Client: What stands out at this site on salmon louse heat shock protein 67B2?

Consultant: A helical glutamate that the starting antibody Fv approaches by both side chain and backbone. Nothing here rests on measured binding; structures and outcomes alike are predictions.

Client: The target is: MSMGKQLVTRRIINFFLPDRVRSFASSVVLNPTIDYEEFEKYRKEHSKSVVIVDVRDPDELISPGAISGTVNVPLGEIANAFGELNVNEFSAKYGVEKPNATDPLVFFCLKGIRSQSAMDTVKALGFSNTANYVGSYLDWAEKNKS

The starting binder is: VH: DVQLQESGPSLVKPSQTLSLTCSVTGDSISNRSWSWIRKFPGNRLEYMGYVTSLNGNRYNPSLKSRISITRDTSKNQYYLDLNSVTTEDTATYYCANFTLDYWGQGTLVTVSA VL: DIVLTQSPATLSVTPGNSVSLSCRASQSVFNNLHWYQQKSHESPRLLIKAYTQRESGIPSRFSGSGSGTDFTLSINSVETEDFGMYFCQQFLNSRFTFGGGTKLEIK

Predicted complex (target, then binder):
């Protein structure tokens, strides 16, 4: 088994037609700095294992607003989330599986400064496949005006 | 809940290696990161470094060539080794979790000939 | 590294009076500023995390405030058990630093 492992090998298993859960195509390797087009690509691809982390404070998700397909881990919680919580505690608190050390992690905030600090924190904990969406929420919102 | 306890010598001679153990009870050390801190005479705190759940380390640059932090998950312990000590390394040494929410009781180590 | 400067170094107070302790960061730490108390012969004890969040079991007379680079720990109506050292601490980018401390002592 189990848990979230695998894989090159394996997933759950899931070998039922068609393909389902556990196996992803080889993980994408992130550039450390990504732009809007890359961010939207990762956010919209629901079958990928890219975890997109919004490190803003919770009230910022209300105003100026949230971006769907992301998980909120405020900057002040990043060290605890990635350095202290085990897989069960992480998923109970944030609603997604805790990433493995090489799983792709994208960070953003309002302007890209807090998210750089979050990225540096998890890199110091051994997470090697990380990116900062430098334009962050302000760039995203500008490009999503109707 | 989770408790940390430092153990090791209280007296170390200059040029020797200071070796301390942190014993953790109430939780497994395997999936967490763990810290060492010291307090000098005069009440200055210095963060020394940590060992990660991925068995990596990061050390205070001022100590980098002298410090090693390791762990033994089968004993639920992690360790501090500080090489080539001098009298300036006299301090109370604390183990703590990574984010410094909870600390051991501390152990005073005197470096003296 | 981010330098945390605490003032005053020593604060003498009569129990019952209120005090404020200052911590200034050499660059913004956003809300990643934490306060510790250390009484004689005890380990440091986390009081306030993320500059305003009191830890479980910490009396409500302790409160934190501030922003970015300037932070304050307030103790409303100091009690005799509050005397000791107070440290601020930050760990932005997993680079941990402490302030030099403020000693709170009886006047």
């Amino acid at each position: 088994m189990s848990m979230g492992k695998q894989l090159v090998t394996r997933r759950i298993i899931n070998f039922f037609l068609p393909d389902r859960v556990r196996s992803f195509a080889s993980s994408v390797v992130l550039n450390p700095t990504i732009d809007y087009e890359e961010f939207e690509k990762y956010r919209k691809e629901h079958s990928k294992s890219v975890v997109i982390v919004d490190v803003r404070d919770p009230d910022e998700l209300i105003s100026p607003g949230a971006i769907s397909g992301t998980v909120n881990v405020p900057l002040g919680e990043i060290a605890n989330a990635f350095g202290e919580l085990n897989v069960n505690e992480f998923s109970a608190k944030y609603g997604v599986e805790k990433p493995n050390a090489t799983d792709p992690l994208v960070f953003f905030c309002l302007k890209g400064i807090r998210s750089q600090s979050a990225m540096d924190t998890v890199k110091a904990l051994g997470f090697s496949n990380t990116a900062n969406y430098v334009g962050s929420y302000l760039d995203w919102a500008e490009k999503n005006k109707s | 809940d989770v408790q940390l306890q430092e153990s090791g010598p209280s007296l170390v001679k200059p040029s020797q290696t200071l070796s301390l153990t942190c014993s953790v009870t109430g939780d497994s050390i395997s999936n967490r990161s763990w810290s060492w801190i010291r307090k000098f005479p005069g009440n200055r705190l210095e963060y020394m470094g940590y060992v990660t759940s991925l068995n990596g380390n990061r050390y205070n640059p001022s100590l980098k060539s002298r410090i090693s932090i390791t762990r033994d998950t089968s004993k639920n312990q992690y360790y501090l080794d500080l090489n080539s000590v001098t009298t300036e390394d006299t301090a109370t040494y604390y183990c703590a979790n990574f984010t410094l929410d909870y600390w051991g009781q501390g152990t005073l180590v005197t470096v003296s000939a | 590294d981010i330098v945390l400067t605490q003032s005053p170094a020593t604060l003498s107070v009569t129990p019952g009076n209120s005090v404020s302790l200052s911590c200034r960061a050499s660059q913004s730490v956003f809300n990643n500023l934490h306060w510790y108390q250390q009484k004689s012969h005890e380990s440091p004890r986390l009081l306030i995390k993320a500059y305003t969040q009191r830890e479980s079991g910490i009396p409500s007379r302790f409160s934190g405030s501030g922003s970015g680079t300037d932070f304050t720990l307030s103790i409303n109506s100091v009690e005799t058990e509050d005397f000791g050292m107070y440290f601020c601490q930050q760990f932005l980018n997993s680079r941990f630093t402490f302030g030099g401390g403020t000693k709170l002592e009886i006047k």

Where do they meet?

Consultant: I number each chain sequentially, marking binder residues HC (heavy chain) or LC (light chain); unmarked residues are the target's. HC loops surround that glutamate, Glu84, and reach Leu125, while LC loops cover Leu75 and Ser117. Each mutant is compared with the template, the best design so far.

Client: Does serine in place of HC Thr52, in CDR-H2, reduce affinity?

Consultant: No, predicted affinity rises, and this becomes the template. Serine keeps the contact with Leu125 and adds a hydrogen bond to its backbone. Losing a methyl may let the loop settle closer: HC Tyr50 and HC Leu54 now reach Leu125, and the latter also Phe127.

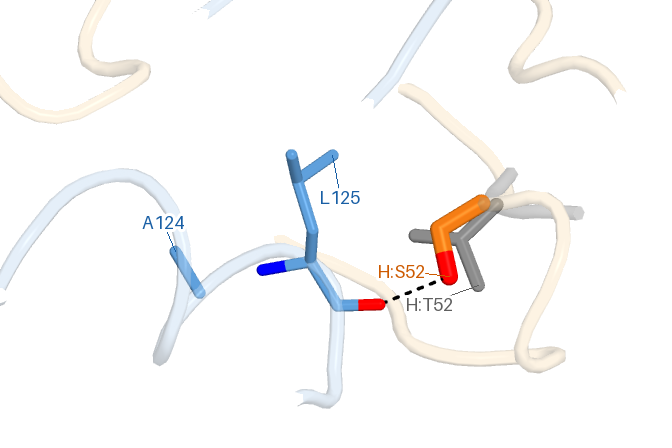
Serine in place of HC Thr52 near Ala124 and Leu125, with the old side chain gray, the new orange and target residues blue. Throughout, dashed lines are the polar contacts of just the one model drawn; only those that persist from model to model count as bonds in the text.

Client: How would you categorise tryptophan in place of LC Leu92, in CDR-L3?

Consultant: Affinity-reducing, by prediction. Leucine rests against Ser117; tryptophan reaches Ile113 too, but its bulk may be awkward beside this helix.

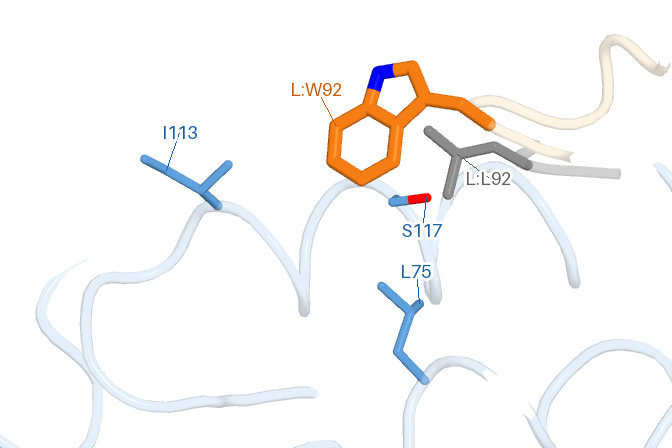
Tryptophan in place of LC Leu92, with Leu75, Ile113 and Ser117.

Client: Help me understand how threonine in place of HC Leu54 affects recognition.

Consultant: Predicted recognition suffers badly. Leucine lies against Ala101, Leu125, Gly126 and Phe127. Threonine hydrogen-bonds to the Leu125 backbone but gives up packing with Leu125 and Phe127, suggesting that nonpolar reach matters more here.

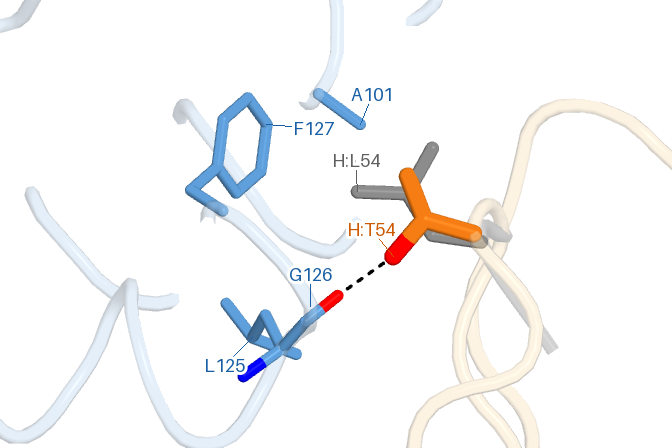
Threonine in place of HC Leu54, with Ala101, Leu125, Gly126 and Phe127.

Client: With asparagine in place of LC Leu92, mutant and template bind about equally. True or false?

Consultant: False; the mutant is predicted to bind worse. Packing on Ser117 becomes a hydrogen bond, while LC Asn93 loses its backbone bond to Thr121, apparently a poor exchange.

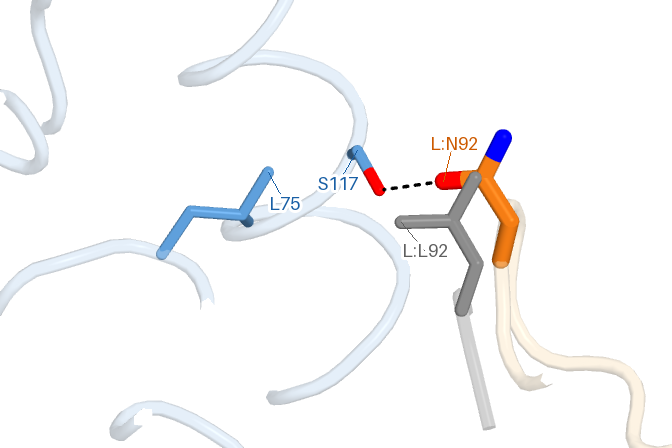
Asparagine in place of LC Leu92, with Leu75 and Ser117.

Client: Do leucines in place of both HC Phe98, in CDR-H3, and LC Ser94, in CDR-L3, reduce affinity?

Consultant: No, computed affinity rises, and both enter the template. HC Leu98 keeps Gly83, gives up Ala79 and Leu125, and gains packing and a backbone hydrogen bond with Glu84. LC Leu94 trades serine's bond to the Thr121 backbone for nonpolar contact with Thr121 and Leu125. Neither mutation can be credited alone.

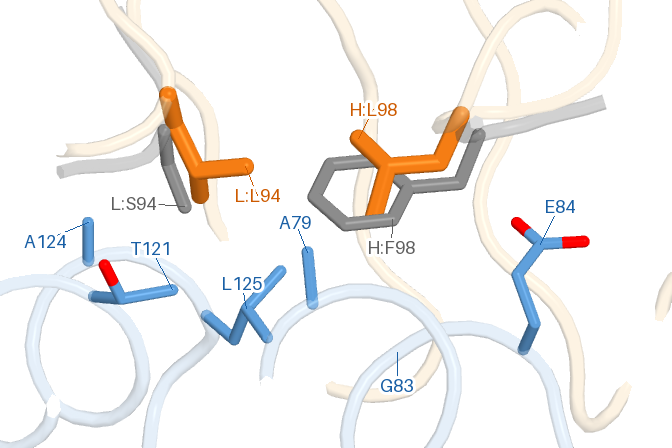
Leucines in place of HC Phe98 and LC Ser94, with Ala79, Gly83, Glu84, Thr121 and Leu125.

Client: Categorise glutamate in place of HC Tyr50 together with tyrosine in place of LC Phe91.

Consultant: The pair is modelled as affinity-reducing. LC Tyr91 stays against Gly76 and adds a bond to its backbone, but HC Glu50 loses tyrosine's bond to the Ala124 backbone. HC Ser33 also releases Gly83, and HC Arg32 moves its salt bridge from Glu89 to Glu84. Either mutation could be responsible.

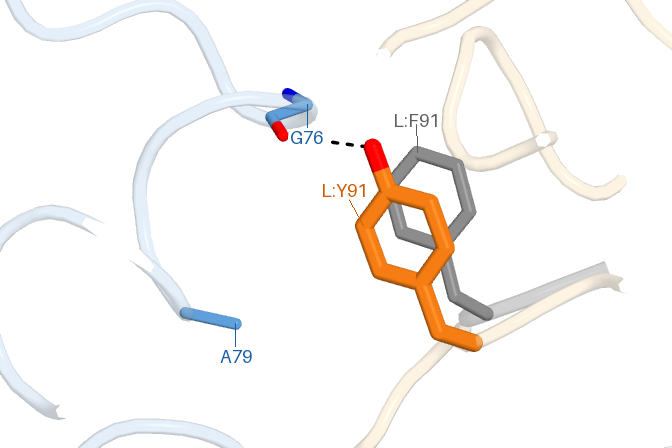
Tyrosine in place of LC Phe91, with Gly76 and Ala79.

Client: What does leucine in place of LC Asn32, in CDR-L1, do for recognition?

Consultant: Predicted recognition improves, so the template takes it. Asparagine only grazes Leu75 and Gly76, whereas leucine settles against Leu75, plausibly giving that greasy side chain a matching partner.

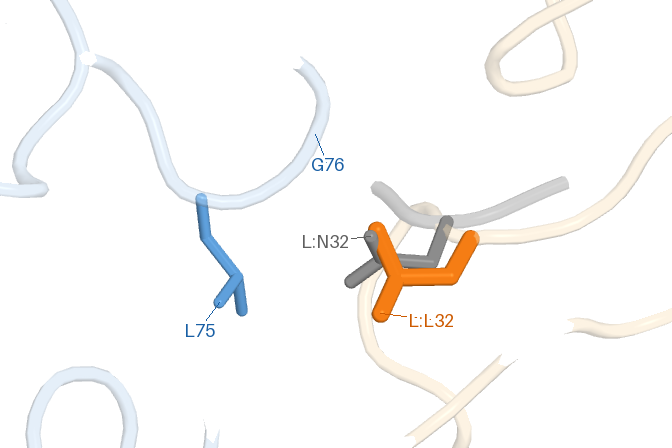
Leucine in place of LC Asn32, with Leu75 and Gly76.

Client: Isoleucine in place of LC Asn93 leaves binding about equal. True?

Consultant: True, as predicted, so the template stands. Isoleucine meets Ser117 and Asp120, which asparagine only brushes here, but covering polar residues with hydrocarbon probably earns little.

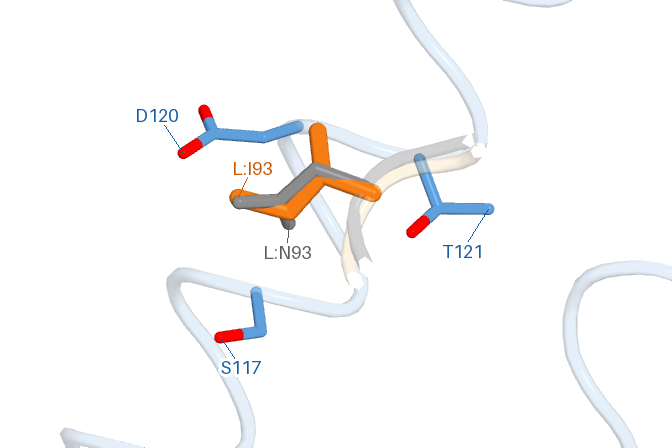
Isoleucine in place of LC Asn93, with Ser117, Asp120 and Thr121.

Client: Does phenylalanine in place of LC Leu32 reduce affinity?

Consultant: Yes, predicted affinity falls sharply. The ring keeps Leu75 and adds Gly76, so lost contact is not the explanation; it may be too large or rigid for the space.

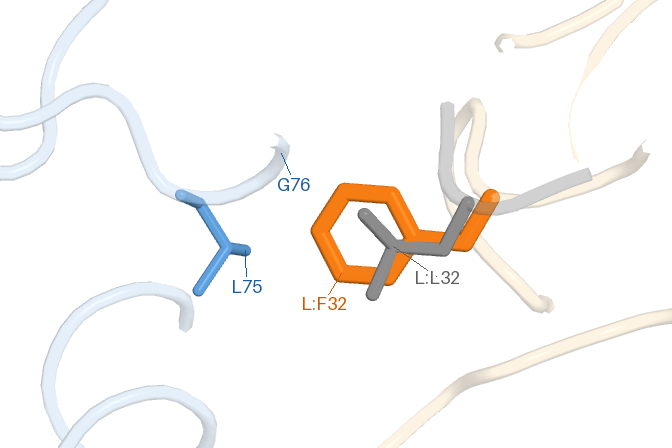
Phenylalanine in place of LC Leu32, with Leu75 and Gly76.

Client: Which category fits histidine in place of LC Leu92?

Consultant: Affinity-neutral in the model, and not kept. Leucine now scarcely reaches Ser117, and histidine hydrogen-bonds to it. As with asparagine, that bond brings no net gain.

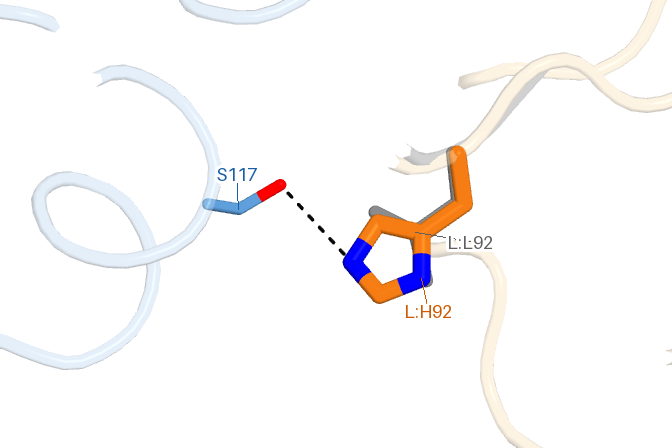
Histidine in place of LC Leu92, with Ser117.

Client: How does recognition respond to glycine in place of HC Leu54 plus tyrosine in place of LC Phe30?

Consultant: It is predicted to suffer. Glycine abandons Ala101, Gly126 and Phe127, while tyrosine keeps Leu75 and Arg114 but loses Ile113. The threonine mutant makes me suspect HC position 54, though this pair cannot separate the effects.

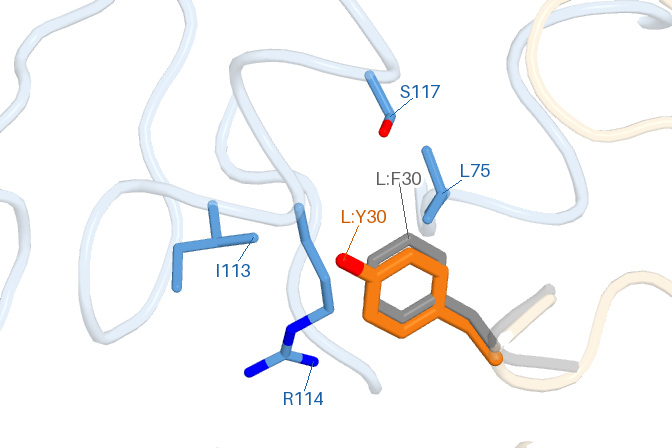
Tyrosine in place of LC Phe30, with Leu75, Ile113, Arg114 and Ser117.

Client: True or false: isoleucine in place of HC Leu98 binds about like the template?

Consultant: True, by prediction, and leucine stays. Isoleucine keeps Gly83 but loses both packing and the backbone bond with Glu84. HC Arg32 and HC Tyr102 gain contacts with that glutamate, perhaps compensating.

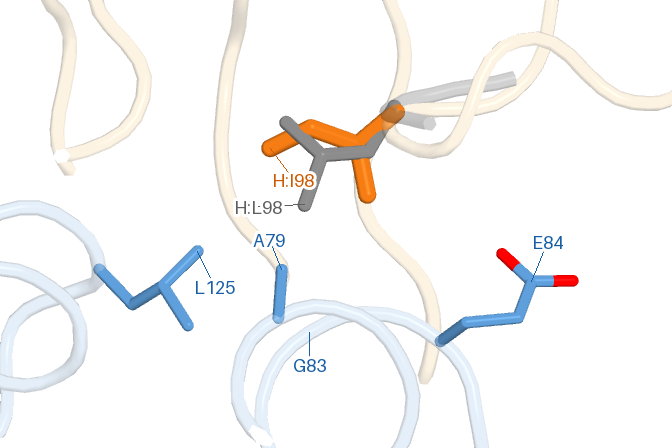
Isoleucine in place of HC Leu98, with Ala79, Gly83, Glu84 and Leu125.

Client: Does aspartate in place of HC Leu98, with valine in place of LC Leu94, reduce affinity?

Consultant: Yes, a large drop is predicted. The leucines cover Gly83, Glu84, Thr121 and Leu125, but the mutant cannot be placed reliably, so its contacts are unknown. Aspartate might repel Glu84, and valine might fall short of Leu125.

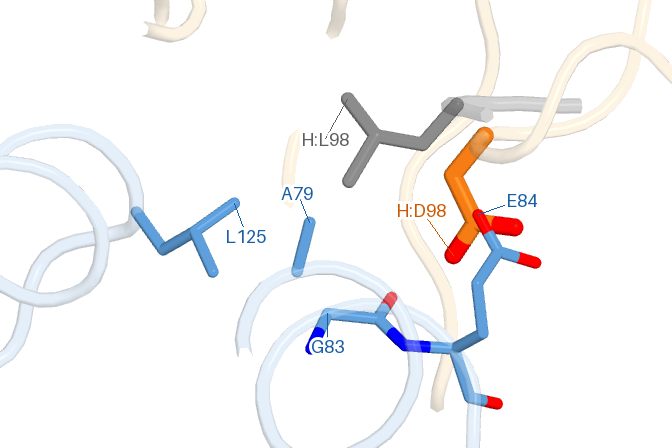
Aspartate in place of HC Leu98, laid onto the template's pose, with Ala79, Gly83, Glu84 and Leu125.

Client: How do you class arginine in place of HC Asn97?

Consultant: Affinity-neutral, as computed, so asparagine remains. Its hydrogen bond to Glu84 becomes a salt bridge, but HC Asp101 ends up near the same negative charge and HC Leu98 loses packing there, possibly cancelling the benefit.

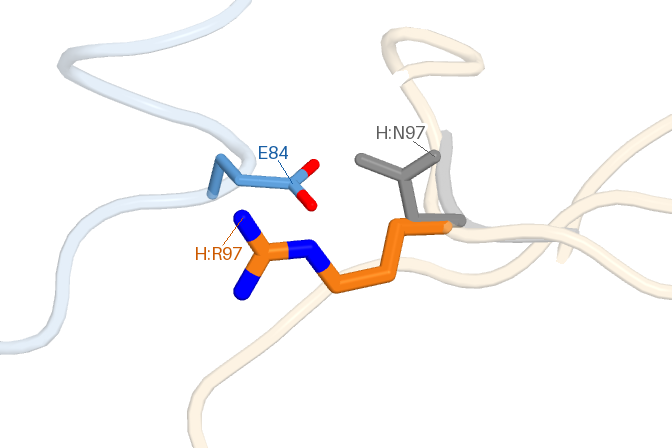
Arginine in place of HC Asn97, with Glu84.

Client: Can you explain the effect on recognition of leucine in place of HC Tyr102, in CDR-H3?

Consultant: Predicted recognition suffers greatly. Tyrosine hardly contacts Glu84, and leucine makes no lasting contact, so the cause looks indirect. HC Asn97 loses packing with Glu84, HC Leu98 leaves Gly83, and HC Ser33 shifts its backbone bond from Gly83 to Glu84. The ring may brace the loop.

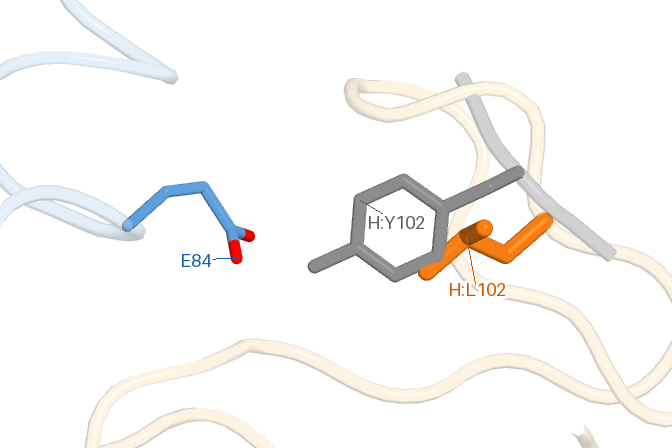
Leucine in place of HC Tyr102, with Glu84.

Client: My claim is that leucine in place of HC Tyr50 binds about equally. Is it true?

Consultant: True in the predictions, and the template is unchanged. The bond to the Ala124 backbone disappears, while HC Leu98 gains Ala79 and Leu125. That bond seems replaceable.

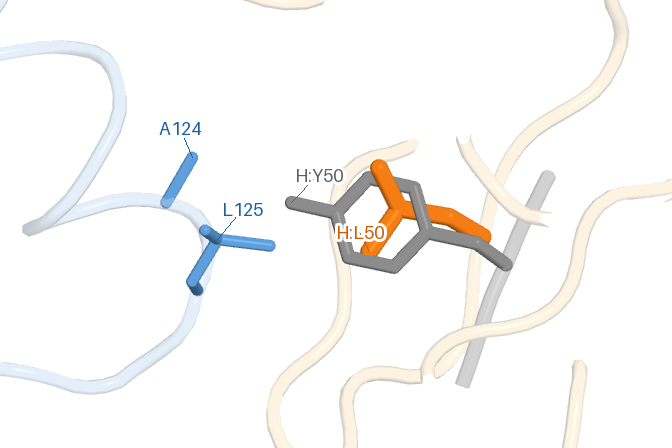
Leucine in place of HC Tyr50, with Ala124 and Leu125.

Client: Does valine in place of HC Gly56, in CDR-H2, reduce affinity?

Consultant: No, it raises predicted affinity and joins the template. Glycine has no stable contact, whereas valine lies against Leu125 and Gly126, probably extending the nonpolar cover at this helix end.

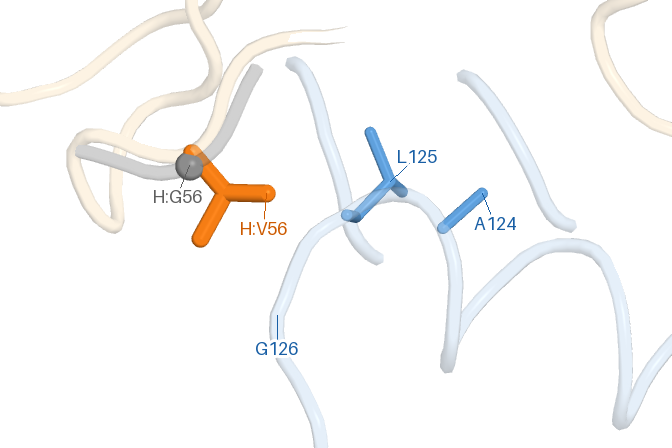
Valine in place of HC Gly56, with Ala124, Leu125 and Gly126.

Client: Which design is best overall?

Consultant: That last mutant, carrying HC Ser52, Val56 and Leu98 with LC Leu32 and Leu94. It is predicted to bind far better than the start, with a confidently modelled interface.

Its sequence is: VH: DVQLQESGPSLVKPSQTLSLTCSVTGDSISNRSWSWIRKFPGNRLEYMGYVSSLNVNRYNPSLKSRISITRDTSKNQYYLDLNSVTTEDTATYYCANLTLDYWGQGTLVTVSA VL: DIVLTQSPATLSVTPGNSVSLSCRASQSVFNLLHWYQQKSHESPRLLIKAYTQRESGIPSRFSGSGSGTDFTLSINSVETEDFGMYFCQQFLNLRFTFGGGTKLEIK

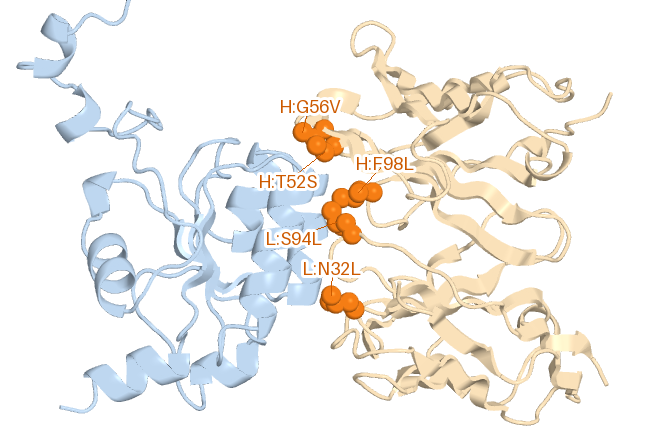
The final complex, target pale blue and binder pale orange, with side chains that differ from the start as orange spheres.

Client: So what does this target want from a binder?

Consultant: The predictions favor aliphatic side chains on two nonpolar patches. Around Leu125 and Phe127, those are HC Leu54, HC Val56 and, though introduced in a pair, LC Leu94, with small HC Ser52 bonding to the backbone. At Leu75, LC Leu32 sits alongside LC Phe30.

Around Gly83 and Glu84, they favor hydrogen bonds from HC Arg32, Ser33 and Asn97, leucine or isoleucine at HC 98, and tyrosine retained at HC 102. They argue against shortening HC Leu54, phenylalanine at LC 32, tryptophan or asparagine at LC 92 and, tentatively, an acid at HC 98. An added hydrogen bond or salt bridge does not by itself promise a gain.